# An antibody against a winged helix-turn-helix protein

The binder, an antibody Fv, covers a patch of helices, a neighboring loop and the aromatic C-terminal tail of its target, a winged helix-turn-helix domain-containing protein from Bacteroidales.

Target sequence: MESKLIGIIGENAGVVWRFLNASSSEKFSFEQLKKGTKLKNDELYAAIGWLARENKIQIEENGSKASYSAIEFYF

Starting design: VH: EVKLEESGGGLVQPGRSMKLSCVASGFDFSSSYMNWVRQSPEKGLEWIAQILPKSQANETYYSDSVKGRFTISRDDSKSSVYLQMKNLRSEDMGIYYCTWVNYDDINWGQGTSVTVSS VL: DVVMTQTPLSLPVSLGDQASISCRSSQSVVNSNGDNWVHWYLQKPGQSPKLLIHRVSNRASGVPDRFSGSGSGTDFTLKISRVEAEDLGVYFCSQGLKIPVTFGGGTKLELK

The predicted pose of the binder on its target:
Amino acid sequence: MESKLIGIIGENAGVVWRFLNASSSEKFSFEQLKKGTKLKNDELYAAIGWLARENKIQIEENGSKASYSAIEFYF
Amino acid sequence: EVKLEESGGGLVQPGRSMKLSCVASGFDFSSSYMNWVRQSPEKGLEWIAQILPKSQANETYYSDSVKGRFTISRDDSKSSVYLQMKNLRSEDMGIYYCTWVNYDDINWGQGTSVTVSS
Amino acid sequence: DVVMTQTPLSLPVSLGDQASISCRSSQSVVNSNGDNWVHWYLQKPGQSPKLLIHRVSNRASGVPDRFSGSGSGTDFTLKISRVEAEDLGVYFCSQGLKIPVTFGGGTKLELK
């Protein structure tokens, strides 16, 4: 695992988080996130995984579909 | 074992500057929210500043009482957070705590004392 | 700013007593996911604050089950079922949902 790829994933996590945080009360589908962030599938999944590990993203599953939202807190 | 160790406090005259440091260990520093919180007899616990992780663009937030005078920064390679305090006032006097915050936990350092006296 | 108001300011007890401390927020501190972002801390004499309970009712690691938290909306309560000597000190609440982060004024739990 190269440090350059880790850096890119972290930056993409920032892009996803900023998109979610701009409308923190909204829930988005994967396709809506992809459209809004302009990330490719693999880039978006990795960014979501990073945020999920940090407890910064809420993932709700409704059947076969998932919705994504920011977990909003400061302290 | 989570440890937070503040340093850099002491006696300072009004109008002067001081820089606090906090060195952390025992957790994933790079994913953490880092804060400074001060405690005084007059105002109790008062949140001062926060810096977010890289995954949240290292965004910073400040209390209104310190905006424009204090700067929070972090160095993930040294697991350290800093508070640069300029134009200190008597109202800034207190014990300054470094805090580590995540979803499930909040850890406080032992504090470093700041005395602002003419 | 969200004001966190604690009552009582001082709570004298005997060891073994049940104790109850109230914290009220001036605004809702519920995030979009339905979680109330209120925490409780204990500061023992000469020490820094330590987390007891996060997000209303979740005990931090190592915190005995005689500590419990409850509440929702703007009203939150910390209870100690049987006070022990090690529980004495000042209890603080906080909200961490809105900037600026704010703390209650503290409740001193002390022996009668």

All structures here are computed, and every verdict on binding comes from a prediction about the interface, not from an experiment. Binder residues are marked VH or VL and numbered sequentially along each chain; unmarked residues belong to the target. Each round is compared with the parent sequence, the best design up to that point.

## The tail and the helical face

Round 1. VH V101, in CDR-H3, packs against F75, while VL S32, in CDR-L1, only grazes S24 and A70. What do VH V101I and VL S32Q do together?

Prediction: The pair is disfavored by the calculation. No reliable pose emerges, and neither mutation can be singled out as the cause. The parent sequence stays.

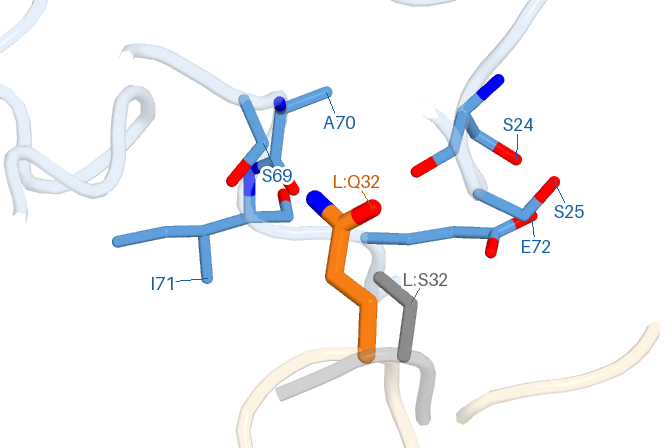
VL S32Q laid onto the parent pose near S24, A70 and E72, with the old side chain gray, the new one orange and target residues blue. Only one of the repeated predictions is pictured each time, with dashes for its possible hydrogen bonds; the text counts only contacts that most of the models share.

Round 2. VH S55, in CDR-H2, lies against W50 and hydrogen bonds to E54 and, through its backbone, to G14. How does the hydrophobic VH S55L fare?

Prediction: Binding is expected to stay about the same, so serine remains. Leucine cannot make a side-chain hydrogen bond, but without a trustworthy pose we cannot tell what might compensate.

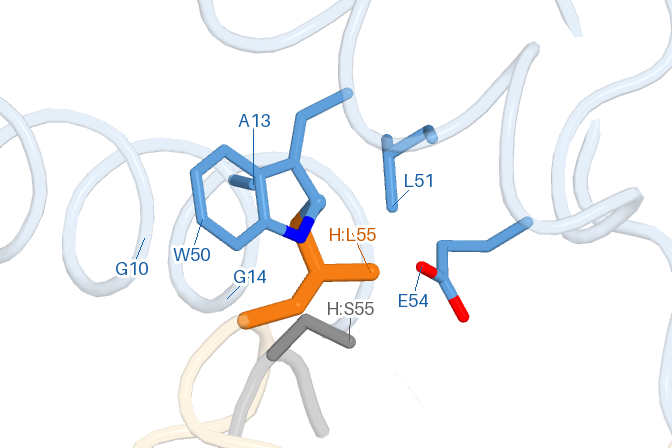
VH S55L beside G14, W50, L51 and E54.

Round 3. VH V101 touches F75, and VL G96, in CDR-L3, makes backbone hydrogen bonds with Y74 and F75. What follows from VH V101Y with VL G96T?

Prediction: These mutations are predicted to impair binding and are dropped. The pose is uncertain. Both add bulk near F75, so crowding is plausible, though either could be responsible.

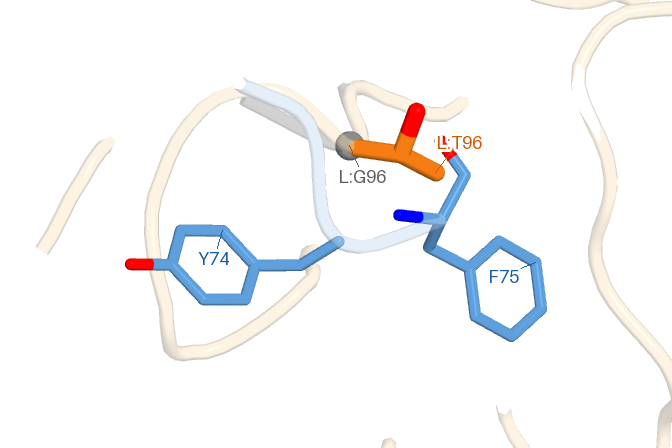
VL G96T laid onto the parent pose beside Y74 and F75.

Round 4. VH Y103, in CDR-H3, rests on N55 and F73. The framework residue VL W37 packs against F73 and hydrogen bonds to the F75 backbone. What happens with VH Y103E and VL W37Y?

Prediction: The calculation shows no clear preference, and the parent sequence stays. The pose shifts: VL Y37 meets Y74, VH E103 just brushes it, and VH W47 and VH Q50 reach F73. Contacts with E54 and K56 are lost, so gains and losses may cancel.

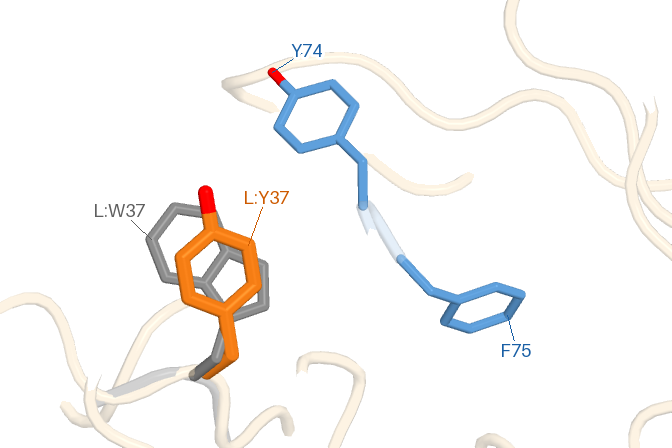
VL W37Y near Y74 and F75, with the old binder laid onto the new pose.

## CDR-L3 and the heavy-chain loops

Round 5. VL G96 meets Y74 and F75 backbone to backbone. What does an indole ring do here, in VL G96W?

Prediction: Tryptophan is expected to reduce affinity and is not kept. No dependable pose results. Glycine, having no side chain, probably permits a close approach that the ring obstructs.

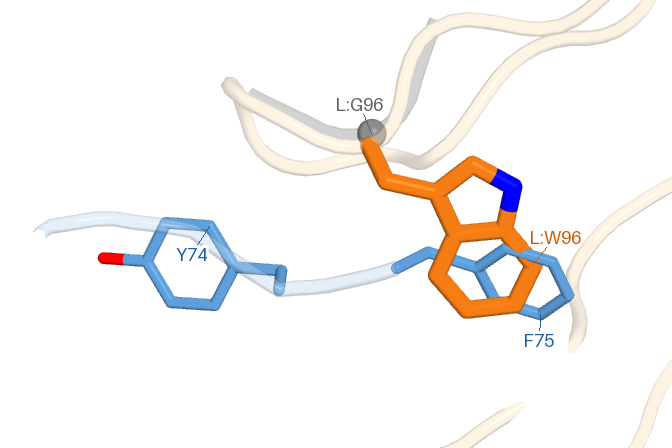
VL G96W laid onto the parent pose beside Y74 and F75.

Round 6. VH E59, in CDR-H2, makes only glancing contact with W17, and VL G96 still holds the tail's backbone. How do VH E59Y and VL G96F compare with the parent sequence?

Prediction: Together they are predicted to diminish binding, and both are discarded. The pose is unresolved. Bulk at VL 96 would fit round 5, but the effect of VH E59Y cannot be separated.

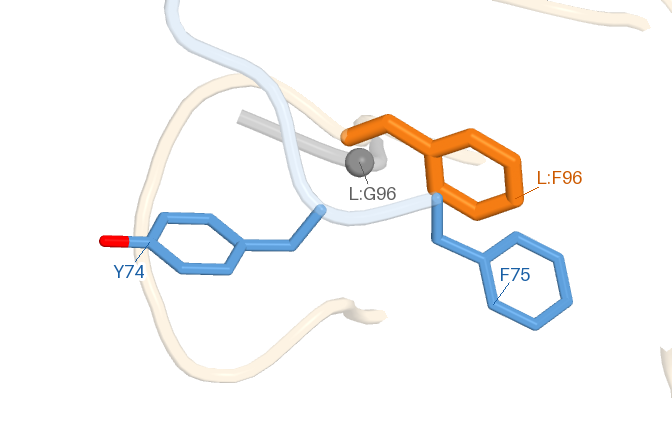
VL G96F laid onto the parent pose beside Y74 and F75.

Round 7. VH S31, in CDR-H1, sits against E54. What comes of removing its side chain with VH S31G?

Prediction: Computed binding is essentially unchanged, and serine stays. The glycine backbone hydrogen bonds to K56, perhaps making up for the lost packing.

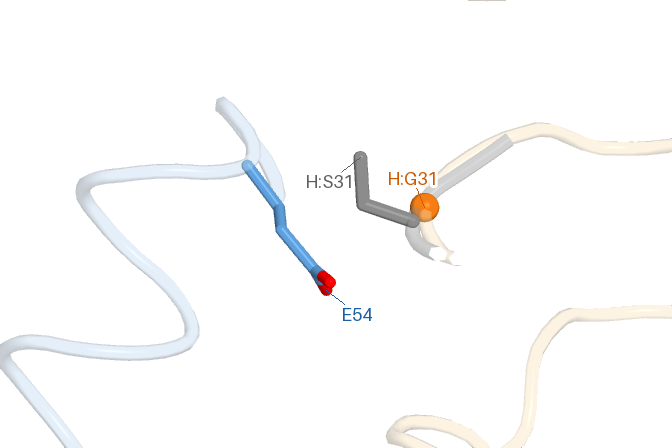
VH S31G next to E54.

Round 8. VL G96 pairs with the backbone of Y74 and F75. What is the effect of adding just a methyl group, in VL G96A?

Prediction: The calculation disfavors alanine, so glycine remains. There is no reliable pose to inspect. Space may be very tight, or the loop may need a backbone shape that glycine adopts most easily.

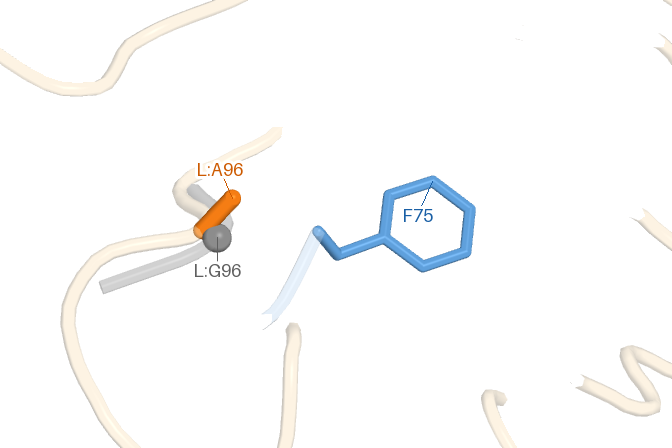
VL G96A laid onto the parent pose beside F75.

Round 9. VH N35, in CDR-H1, lines the pocket around F75. How does VH N35R affect it?

Prediction: Arginine is predicted to impair binding and is set aside. The model settles on no clear pose, but a long, charged side chain is probably hard to bury beside a phenyl ring.

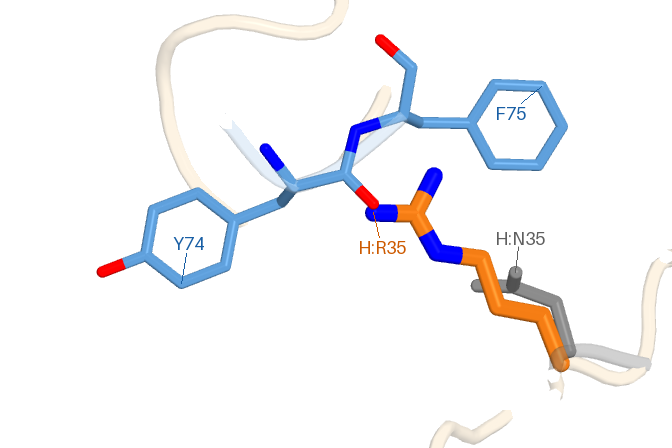
VH N35R laid onto the parent pose near Y74 and F75.

## CDR-H2 and the CDR-L1 region

Round 10. VH P53, in CDR-H2, has no consistent contact with the target. What does VH P53A do?

Prediction: This mutation is predicted to improve binding and joins the parent sequence. Alanine only skims K56, which hardly explains the gain. Releasing proline's backbone constraint may let the loop settle better against the helices.

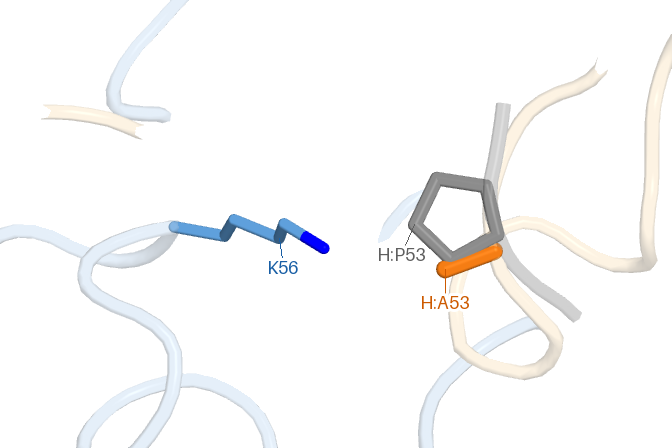
VH P53A near K56.

Round 11. VL W37 offers a ring to F73 and a hydrogen bond to the F75 backbone. What happens with VL W37Q?

Prediction: Glutamine is expected to reduce affinity sharply, so tryptophan stays. No convincing pose is found. Glutamine can donate a hydrogen bond but has no ring; since tyrosine was tolerated within the pair of round 4, aromatic surface seems important here.

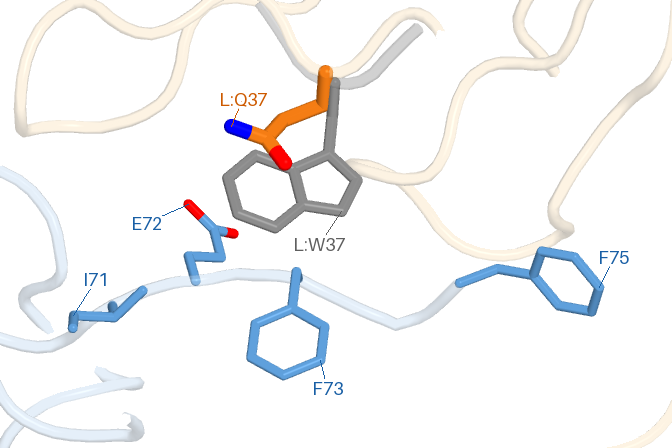
VL W37Q laid onto the parent pose near E72, F73 and F75.

Round 12. VL N31, in CDR-L1, packs against E72 and hydrogen bonds to its backbone. How does the longer amide of VL N31Q perform?

Prediction: It is neither favored nor disfavored by the calculation, and is not adopted. The bond to E72 survives, suggesting that either amide serves, although VL S32 loses a hydrogen bond to the A70 backbone.

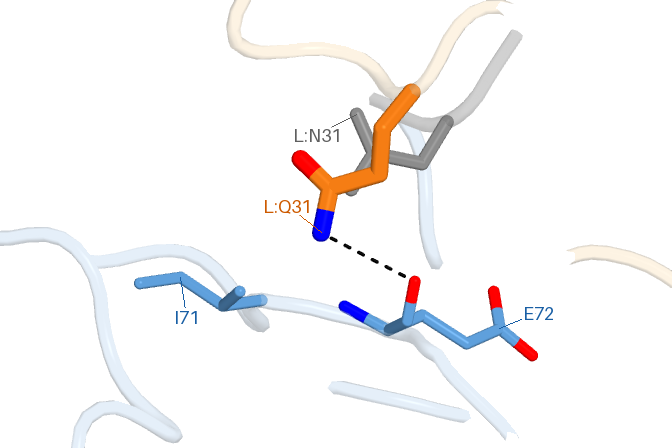
VL N31Q beside I71 and E72.

## Around K56 and the aromatic tail

Round 13. VH Y33, in CDR-H1, lies against K56, F73 and Y74. What results from trading its ring for an acid, in VH Y33E?

Prediction: Glutamate is predicted to boost binding greatly and is carried forward. It packs only against F73, but the surroundings rearrange. VH S55 gains a hydrogen bond to K56, VH A57 meets G14, and Y74 leaves VH Q50 and VH Y61 for VL W37. Removing the bulky ring may allow a better fit; no salt bridge to K56 appears.

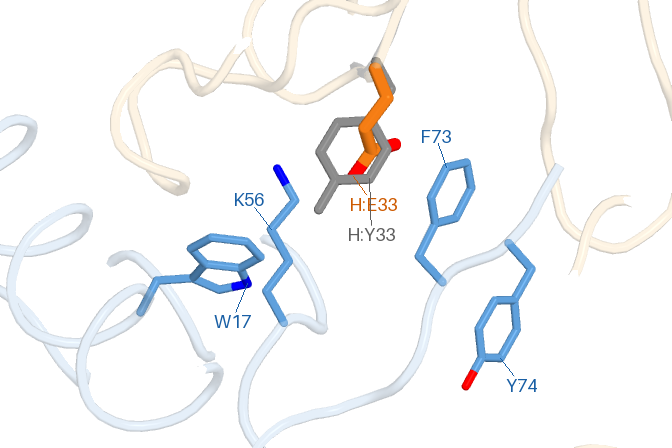
VH Y33E among W17, K56, F73 and Y74.

Round 14. In the current parent sequence, VH Y103 no longer has a lasting contact with the target. What does VH Y103D change?

Prediction: Aspartate is favored by the calculation and enters the parent sequence. It makes no steady contact either, so the interface does not explain the gain. An effect on loop shape or solvation is possible.

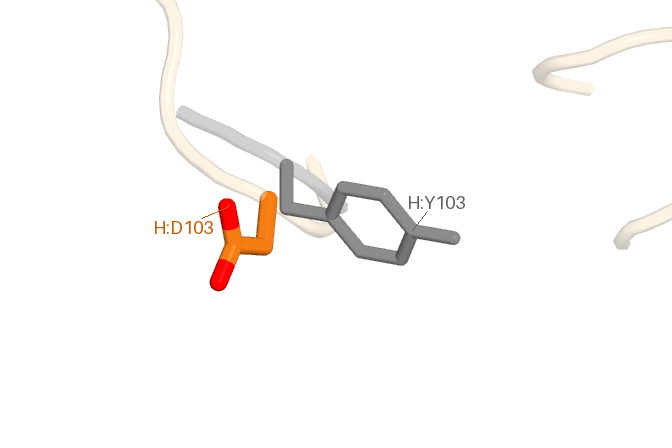
VH Y103D, with no target residue close enough to be drawn.

Round 15. VL G96 now makes its backbone hydrogen bond with F75 alone. How does VL G96Y fare in this setting?

Prediction: Tyrosine is predicted to diminish binding, and glycine is retained. The new residue keeps the backbone bond and packs against F75, and VL N31, VL S32 and VL I99 gain contacts along the tail. However, F75 loses its packing against VH V37 and its hydrogen bonds with VL W37 and VL H39. The added side chain probably displaces it from its seat.

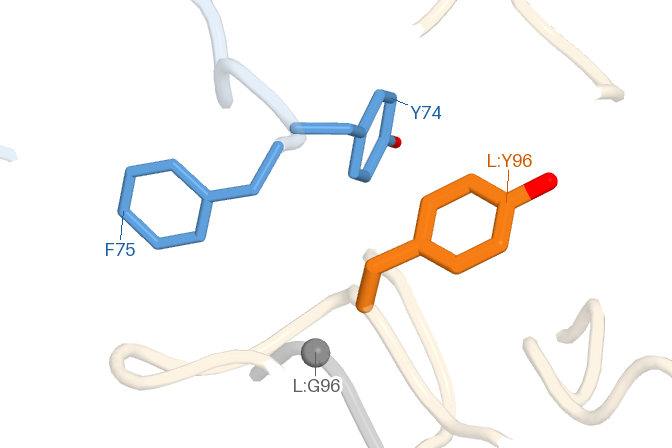
VL G96Y beside Y74 and F75.

Round 16. VH E33 touches F73. VH K54, in CDR-H2, forms a salt bridge with E2, hydrogen bonds to the G7 backbone and rests on G10. What do VH E33M and VH K54F do together?

Prediction: The pair is expected to enhance affinity, and both are kept. Methionine packs against F73 and Y74, while phenylalanine covers G7, G10, E11 and W50. VH V101 also reaches F73, and VL N31 and VL S32 engage E72, though the contacts of VH A57 with G14 and VL G96 with F75 lapse. Helical glycines leave a flat surface suited to a ring, and flexible methionine fits well among aromatics. Added packing may outweigh the lost polar bonds, but neither mutation can claim the credit alone.

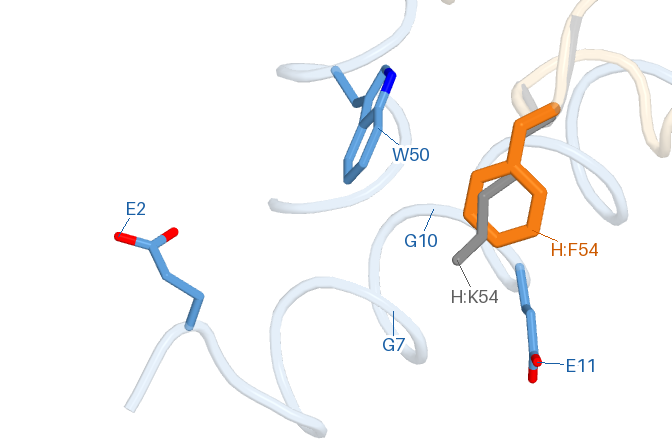
VH K54F near E2, G7, G10, E11 and W50.

Round 17. In CDR-H3, VH T99 lightly touches F75 and VH N102 lightly touches F73. What is the effect of VH T99V with VH N102G?

Prediction: Affinity is expected to hold roughly level, so the parent sequence stands. Valine and VH W47 pack against F75, and glycine still just brushes F73. VL G96 regains its bond to F75 as VL W37 loses its own, apparently an even trade.

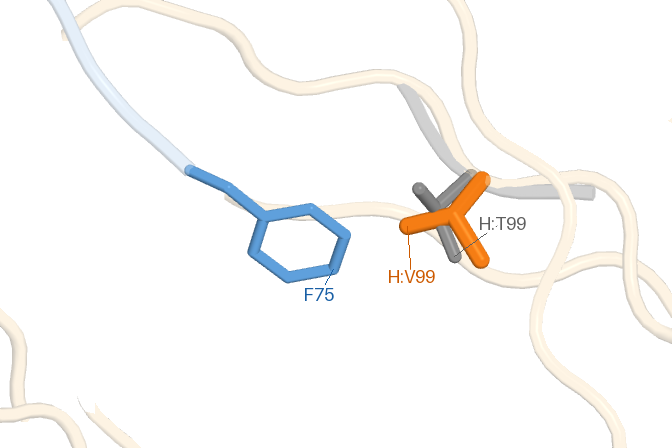
VH T99V beside F75.

## What the target wants

The best design carries VH Y33M, P53A, K54F and Y103D, with VL unchanged. It is predicted to bind far better than the starting design, and its interface is modelled with confidence.

Final design: VH: EVKLEESGGGLVQPGRSMKLSCVASGFDFSSSMMNWVRQSPEKGLEWIAQILAFSQANETYYSDSVKGRFTISRDDSKSSVYLQMKNLRSEDMGIYYCTWVNDDDINWGQGTSVTVSS VL: DVVMTQTPLSLPVSLGDQASISCRSSQSVVNSNGDNWVHWYLQKPGQSPKLLIHRVSNRASGVPDRFSGSGSGTDFTLKISRVEAEDLGVYFCSQGLKIPVTFGGGTKLELK

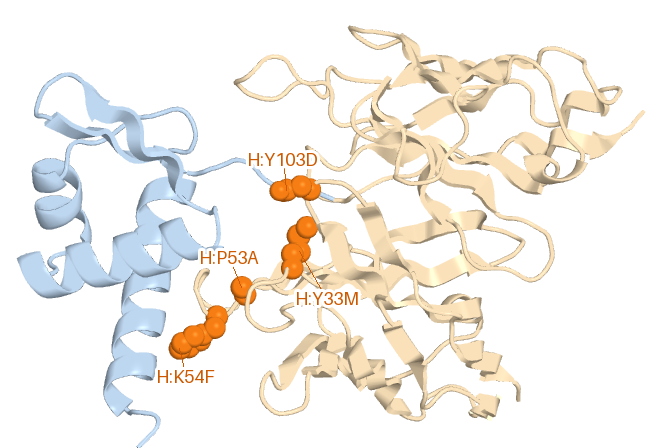
The final complex, with the target pale blue, the binder pale orange and side chains that differ from the start shown as orange spheres.

The predictions favor a snug, largely hydrophobic pocket for F75, lined by VH N35, V37, V101 and I106 and by VL V101 and F103. VL W37 and VL H39 hydrogen bond to the tail's backbone. Keep an aromatic ring at VL 37 and glycine at VL 96, where even alanine is disfavored. Avoid arginine at VH 35, and be wary of enlarging VH V101, although it was only changed in pairs.

Beside F73 and Y74, the calculation prefers a slimmer, flexible side chain to tyrosine at VH 33. On the helical face it favors alanine over proline at VH 53 and, together with VH M33, phenylalanine at VH 54 over the glycine-rich patch and W50. VH L52 and VH Q56 cover W17.

Polar partners complete the modelled interface: VH S55 for E54 and K56, VH E59 for R18, and VL S32 for E72. VH 31 and VL 31 tolerate the modest changes tried. At VH 103, which ends up clear of the target, the predictions favor aspartate over tyrosine.